The target is a type II toxin-antitoxin system RelE/ParE family toxin from Paenibacillaceae.

Target sequence: MRKVTITGSVLKRIANIQSIHFSGEETVQFQIQLIKAMQERLSAVTPFEGYKEYEKGPWANTRRIFVQGHRVYYSYDFKDDSIVVKGIKAPGMK

Starting nanobody (VHH), numbered sequentially along the chain: QVQLQESGGGLVQAGGSLRLSCAASAAVSNFVISGWYRQAPGKERAAAAAALYDGTTLAADSVKGRFTISRDNAKNTVYLQMNSLKPEDTAVYYCAAFVADGGNPEYWGQGTQVTVSS

Predicted complex (target, then binder):
């Protein structure tokens, strides 16, 4: 299982998740479960498993997978043999 | 295996404060998530507040601005400062830790009772 580092920008986006259909407690539980699911799934990812969505620009070195309906963008760090999660998009977000 | 032990619960009047402590048998700096859950009488256990490893905090709207989570890495302890307590905060409070160790194992304390009287 590889080390997974979630960037502060991704953690902040997760911390700002809100839904009019969730209580505050349900929101916090969702945020916790999403982070746990990301850690678990990304620690087991193979280096070329994810979809390469971007060929150019700041995300060109990322691949994405789905975790609980979210698009999760990551890069492989050869120096540490680790995964760095660099982006996240909510379900239905363009 | 991580062991968690809560302390600091008790009886307090509405408007009062309590500080809960969660002593851990492992370095709290290694926790992906340090969380406080609570279970009120007749309700399911619910997340109240959590701290992420980068210092970002999460809090349920019902406690936001009143509860503050913090960590003391030197003492391997997670704290929950509870201010402006209300009777609806009455619950058993549980400390939880989620560690990124082969499938994100989670560990739970035994709980500490907080009772807020009018």
């Amino acid at each position: 299982m590889r080390k997974v580092t979630i960037t502060g920008s991704v953690l902040k986006r997760i911390a700002n998740i809100q839904s009019i259909h969730f209580s505050g407690e349900e929101t916090v539980q969702f945020q916790i479960q999403l982070i746990k699911a990301m850690q678990e799934r990304l620690s087991a990812v193979t280096p070329f498993e994810g979809y390469k969505e971007y060929e150019k620009g700041p995300w060109a070195n990322t691949r994405r997978i789905f975790v609980q309906g979210h698009r999760v963008y990551y890069s492989y760090d050869f120096k540490d043999d680790s995964i760095v999660v660099k982006g996240i998009k909510a379900p239905g977000m363009k | 295996q991580v062991q968690l032990q809560e302390s600091g619960g008790g009886l307090v009047q509405a408007g009062g404060s309590l500080r809960l402590s969660c002593a851990a048998s492992a370095a709290v700096s290694n926790f992906v998530i340090s969380g406080w859950y609570r279970q009120a009488p007749g309700k399911e256990r619910a997340a109240a507040a959590a701290a992420l490893y980068d210092g970002t905090t999460l809090a349920a709207d019902s406690v936001k601005g009143r509860f503050t989570i913090s960590r003391d890495n030197a003492k391997n302890t997670v704290y929950l400062q509870m201010n402006s307590l209300k009777p609806e905060d009455t619950a058993v409070y549980y400390c939880a830790a989620f560690v990124a160790d082969g499938g994100n194992p989670e560990y739970w304390g035994q709980g500490t009772q907080v009772t807020v009287s009018s």

All structures and effects on binding described here are computational predictions, not measurements.

## Variant 1

Y53F+N104W alters binder Y53, which hydrogen-bonds to the backbone of target I6 and packs against target L11, and binder N104, which rests on target E40. Predicted affinity falls sharply relative to the starting design. F53 keeps the packing but loses the hydrogen bond, W104 lies against target I35 and Q39, and binder A50 parts from target I32. The missing hydroxyl, the bulky indole or both may be responsible.

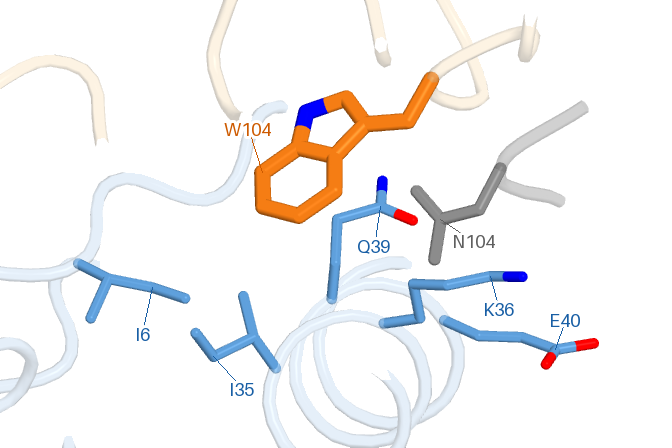
N104W near target I35, Q39 and E40, with the old side chain gray, the new one orange and target residues blue. Here and below, any dashes link polar atoms that lie close in one sampled model; the text goes by what most predictions agree on, which may be fewer bonds.

## Variant 2

In I33F+D54L+L58G+G103N, binder I33 starts against target I32 and I35, D54 against target L11, and L58 against target A15, V28 and Q31, while G103 grazes target M1. The set is computed to be strongly unfavorable. No reliable pose emerges, plausibly because phenylalanine crowds one hydrophobic contact while glycine empties another.

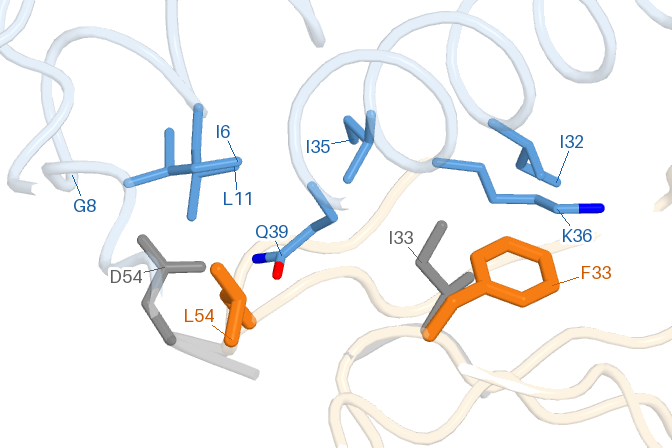
I33F+D54L superimposed on the incumbent's pose, with target L11, I32 and I35.

## Variant 3

I33A+Y53F+A59F+F98L replaces the binder residues touching target I32 and I35 (position 33), I6 and L11 (53), V28 (59, only faintly) and K36 (98). Predicted affinity is much lower, and the binding geometry is uncertain. Smaller side chains at 33 and 98 may leave the target helix poorly covered.

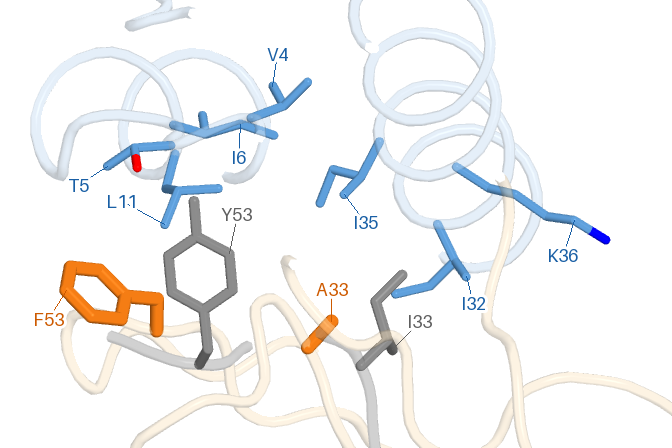
Y53F+I33A beside target I6, L11, I32 and I35.

## Variant 4

Before the swaps A50T+T56I+G103E+E106N, binder A50 contacts target I32, T56 and G103 skim the target surface, and E106 forms a salt bridge with target K36. The variant is predicted to be highly deleterious. It cannot be placed with confidence, so crowding by the branched threonine at 50 is only one possible cause.

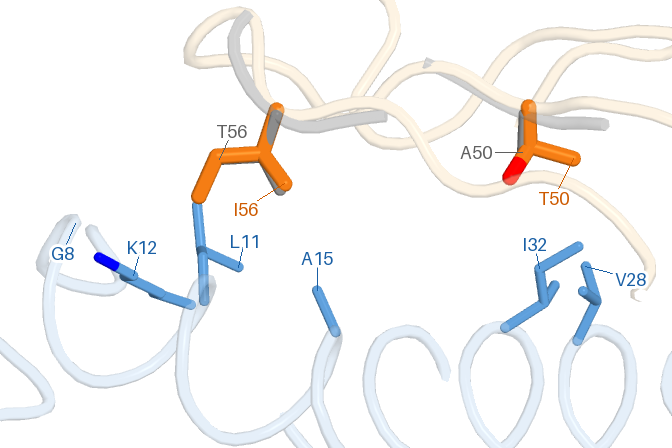
A50T+T56I overlaid on the incumbent's pose, near target L11, A15 and I32.

## Variant 5

N30T+E106D changes binder N30, which has no stable target contact, and E106, the salt-bridge partner of target K36. Predicted affinity rises, and both swaps pass into the new incumbent. D106 retains the bridge, and T30 still lacks a steady partner. The shorter acid may hold the lysine with less loss of flexibility, although an indirect effect of T30 on CDR1 cannot be excluded.

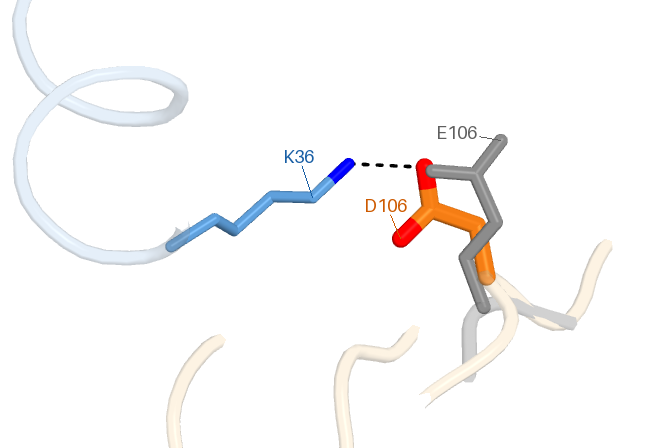
E106D opposite target K36.

## Variant 6

D54K+T57Q+L58N+D106Y involves binder D54, on target L11; T57, at the edge of target A15; L58, on target A15, V28 and Q31; and D106, paired with target K36. The combination is computed to be very unfavorable and yields no dependable complex. Asparagine probably suits the leucine's largely nonpolar site poorly, and K54 may repel the nearby target K12.

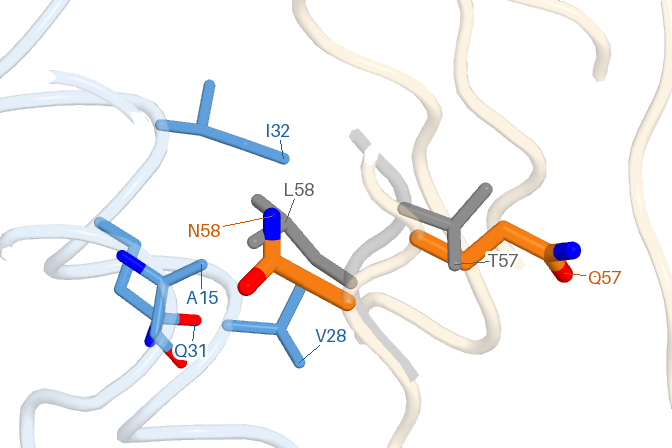
L58N+T57Q mapped onto the incumbent's pose, with target A15, V28 and Q31.

## Variant 7

The next swaps are I33V+L58E+A59S+F98V. In the incumbent, binder I33 contacts target I32, I35 and K36, L58 covers the patch around target V28, A59 brushes that valine, and F98 lies on target K36 and Q39. Predicted affinity falls steeply, with the pose unresolved. Both new valines offer less packing surface, and burying a glutamate at 58 is likely to be costly.

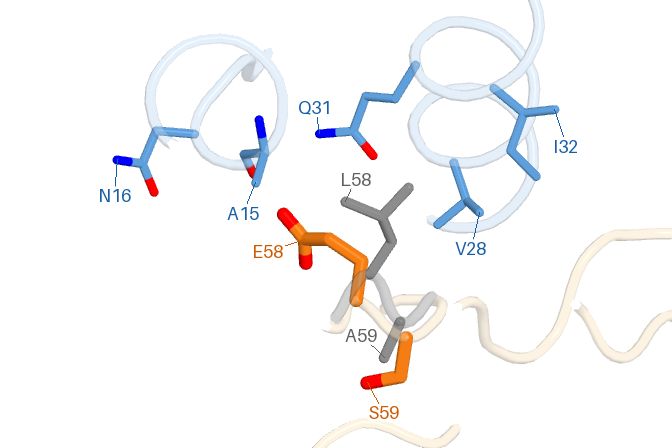
L58E+A59S placed on the incumbent's pose, beside target A15, V28 and Q31.

## Variant 8

A59V+F98Q+N104Y+D106S alters binder A59 and N104, marginal neighbors of target V28 and E40 respectively, along with F98 and D106, which both engage target K36. The effect is predicted to be strongly deleterious. Y104 hydrogen-bonds to target Q39 and the backbone of target V4, but S106 offers only a hydrogen bond in place of the salt bridge. Binder positions 98 and 100 lose their packing on target Q39, and binder Y37 loses its packing on target Q29 and I32. The new polar contacts apparently do not repay these losses.

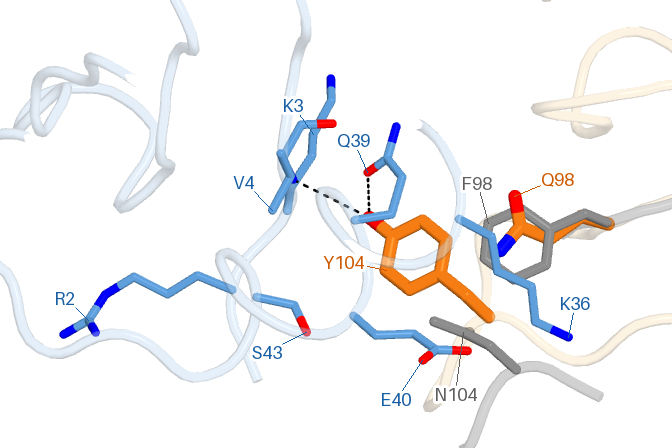
N104Y+F98Q among target V4, K36, Q39 and S43.

## Variant 9

Y53E+L58E puts acids where binder Y53 meets target I6 and L11 and where L58 meets target A15, V28 and Q31. Predicted affinity is far lower, and no clear docking geometry is found. Both sites are mostly nonpolar, so the carboxylates would probably shed water with little compensation.

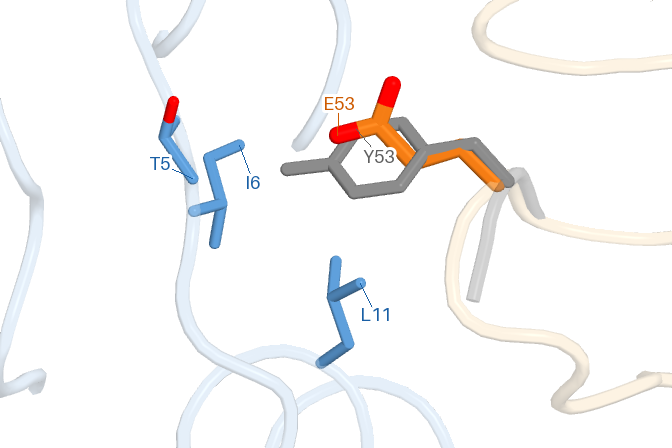
Y53E superimposed on the incumbent's pose, with target T5, I6 and L11.

## Variant 10

D54L+T56D moves an acid along CDR2. Binder D54 initially rests on target L11, while T56 lightly touches target L11, K12 and A15. The pair is computed to be highly unfavorable. L54 keeps the packing and D56 gains a salt bridge to target K12, yet binder Y37 and A47 lose packing around target Q29. The local gain may come at the price of shifting the framework.

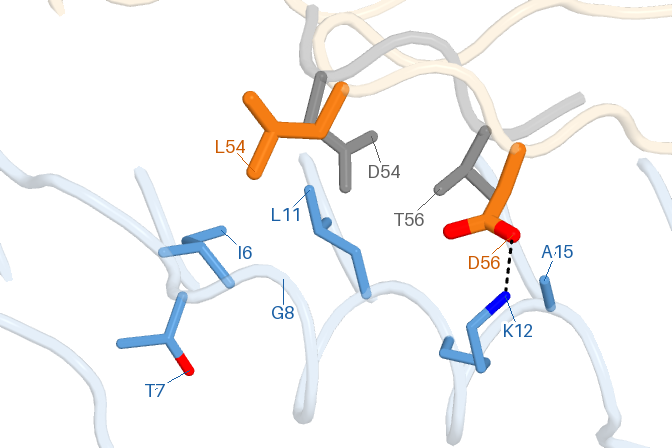
D54L+T56D next to target L11, K12 and A15.

## Variant 11

V32S+A50W+L52I+D54F acts on binder V32, which grazes target I35 and Q39; A50, on target I32; L52, spanning target L11 and I35; and D54, on target L11. A large fall in predicted affinity follows, without a trustworthy pose. Tryptophan may not fit the space alanine occupies, though no swap is tested alone.

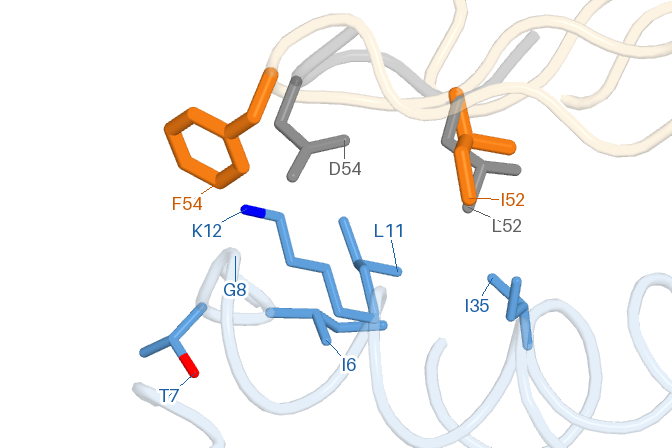
D54F+L52I near target L11, K12 and I35.

## Variant 12

With L52Q+F98L+N104T+D106S, the binder changes at its contacts with target L11 and I35 (position 52), K36 and Q39 (98), E40 (104, marginally) and K36 (106). These swaps are predicted to be severely deleterious. The complex is poorly defined, perhaps because a polar amide enters a hydrophobic site while CDR3 loses an aromatic ring.

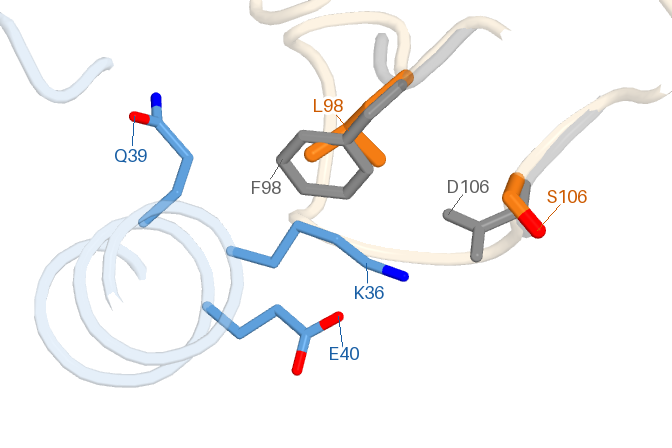
F98L+D106S overlaid on the incumbent's pose, with target K36, Q39 and E40.

## Variant 13

V32I+I33L+L52R+T57V replaces two peripheral binder residues, V32 and T57, and two that pack around target I35, I33 and L52. Predicted affinity is much lower, and the nanobody has no well-supported placement. Arginine is a likely liability, since it brings a long, charged side chain between target L11 and I35.

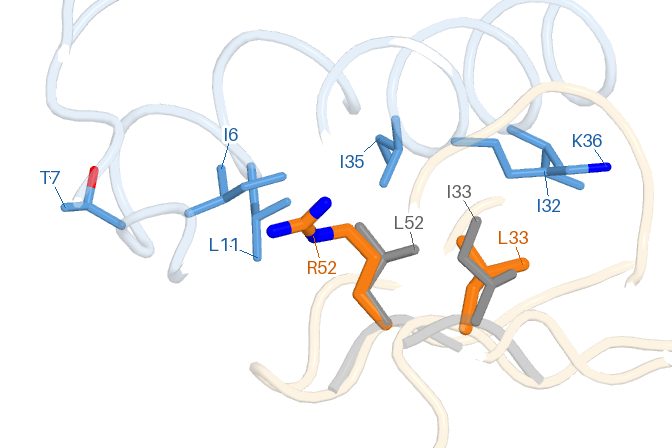
L52R+I33L set on the incumbent's pose, near target L11, I32 and I35.

## Variant 14

In V32I+Y53G+F98Y+D106L, the outgoing binder residues are V32, barely reaching target I35 and Q39; Y53, on target I6 and L11; F98, on target K36 and Q39; and D106, bridged to target K36. The net effect is predicted to be neutral, and the incumbent stays. Binder I32 now packs against target Q39, Y98 preserves the ring contacts, G53 has no lasting contact, and L106 trades the salt bridge for packing. Gains may offset losses, but neither Y53 nor the bridge appears indispensable in this setting.

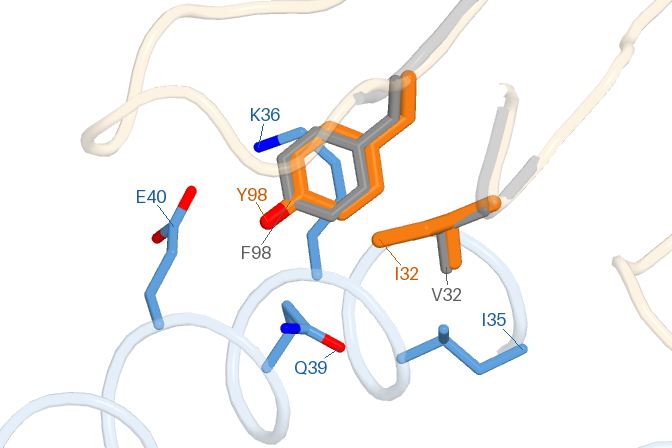
F98Y+V32I beside target I35, K36 and Q39.

## Variant 15

L52V+L58Q+F98E+D106Q exchanges the binder leucines that cover target L11, I35 and the V28 patch, plus F98 and D106 at target K36. The result is computed to be very unfavorable. No credible pose is available, but reducing hydrophobic surface at three packing positions is a reasonable explanation.

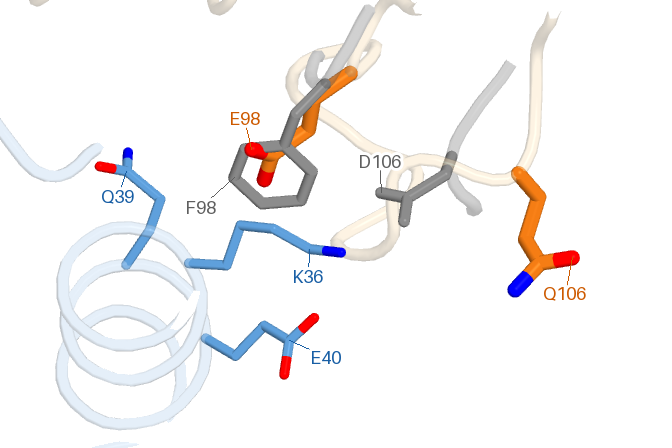
F98E+D106Q mapped onto the incumbent's pose, with target K36, Q39 and E40.

## Variant 16

V32I+F98Y+V99T+P105R alters binder V32, loosely touching target I35 and Q39, and F98, against target K36 and Q39, together with V99 and P105, which have no persistent target contact. Predicted affinity is higher, and all four swaps carry forward. Binder I32 packs against target Q39 and Y98 keeps both ring contacts, while T99 and R105 find no steady partner. The unchanged binder N104 gains hydrogen bonds to target Q39 and S43, as binder Y37 releases target Q29 and I32. Fuller packing around target Q39 and a repositioned CDR3 could explain the gain, although no single swap can be credited.

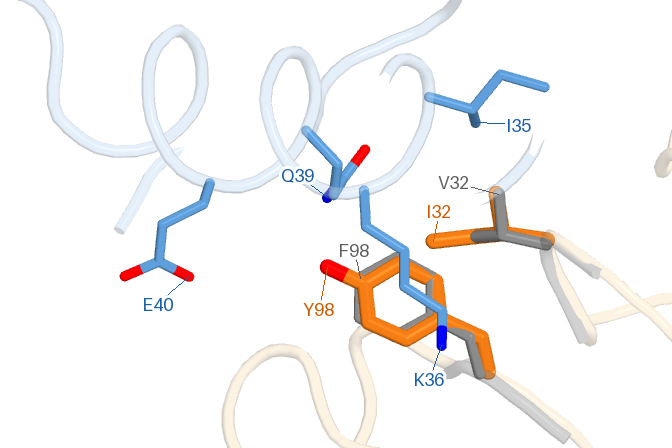
F98Y+V32I with target I35, K36, Q39 and E40.

## Variant 17

D54E+T56I+A59S+Y98L starts from an incumbent in which binder D54 touches target L11 and forms a salt bridge with target K12. Binder T56 and A59 are peripheral, and Y98 lies on target K36 and Q39. Predicted affinity falls substantially. I56 packs against target L11 and K12, but E54 merely grazes target G8, L98 no longer reaches target Q39, and binder Y53 loses its backbone hydrogen bond to the target. Side-chain length at 54 and ring area at 98 may both matter.

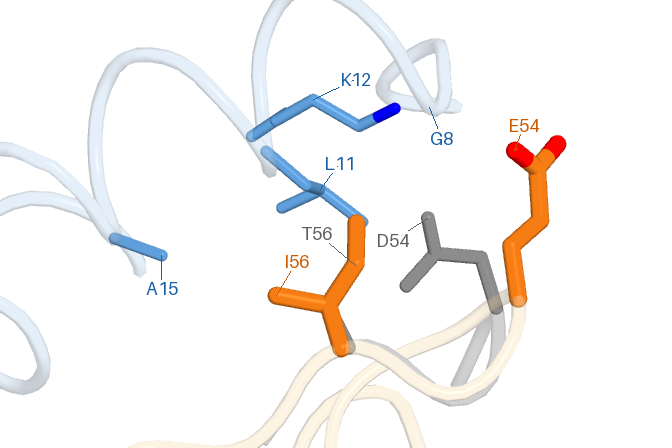
T56I+D54E near target G8, L11, K12 and A15.

## Variant 18

Y98E+D106E replaces the binder ring on target K36 and Q39 and lengthens the acid paired with that lysine. The two swaps are predicted to be strongly deleterious. Both glutamates form salt bridges with target K36, but position 98 leaves target Q39, and binder N104 loses its hydrogen bonds to target Q39 and E40. A second charge pair seems a poor substitute for aromatic packing.

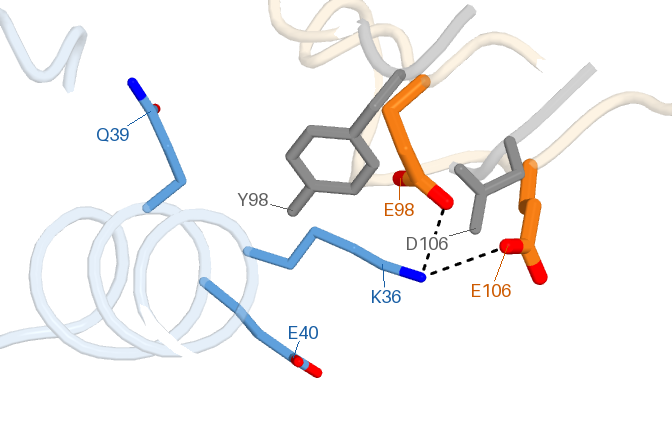
Y98E+D106E facing target K36, Q39 and E40.

## Final design and target preferences

Variant 16 is the best design overall. It carries N30T+V32I+F98Y+V99T+P105R+E106D, its modelled interface is confident, and its predicted affinity is far higher than that of the starting nanobody.

Final sequence: QVQLQESGGGLVQAGGSLRLSCAASAAVSTFIISGWYRQAPGKERAAAAAALYDGTTLAADSVKGRFTISRDNAKNTVYLQMNSLKPEDTAVYYCAAYTADGGNRDYWGQGTQVTVSS

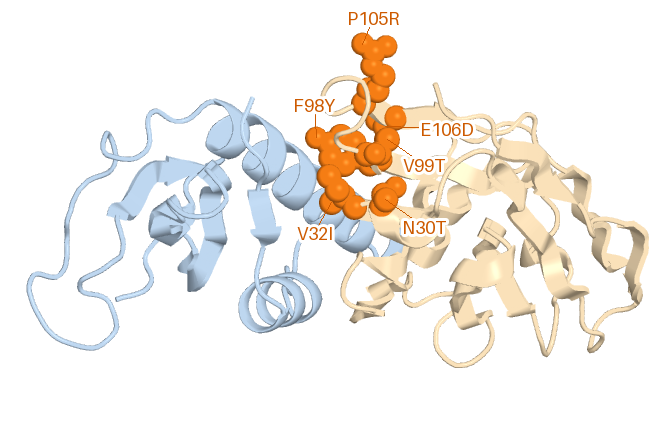
The final complex, with the target pale blue, the binder pale orange and side chains that differ from the start as orange spheres.

The predictions favor an aliphatic core: binder I33 on target I32, I35 and K36, L52 between target L11 and I35, and L58 on target A15, V28 and Q31. Beside it, they favor isoleucine at binder position 32 and an aromatic ring at 98, both against target Q39.

Compact polar residues line the modelled rim. Binder D54 and D106 pair with target K12 and K36 respectively, and N104 hydrogen-bonds to target Q39, E40 and S43. Binder Y53 reaches the backbone of target I6, although it and D106 can be replaced in at least one combination. Framework residues R38 and S62, never varied, engage target E25.

The predictions disfavor variants that reshape the core or make it polar, remove the ring at 98, replace D54, or add bulk at 50 or 104. Because every variant combines swaps, these preferences are inferred from recurring patterns. Overall, they favor preserving close hydrophobic packing over trading it for an extra salt bridge or hydrogen bond.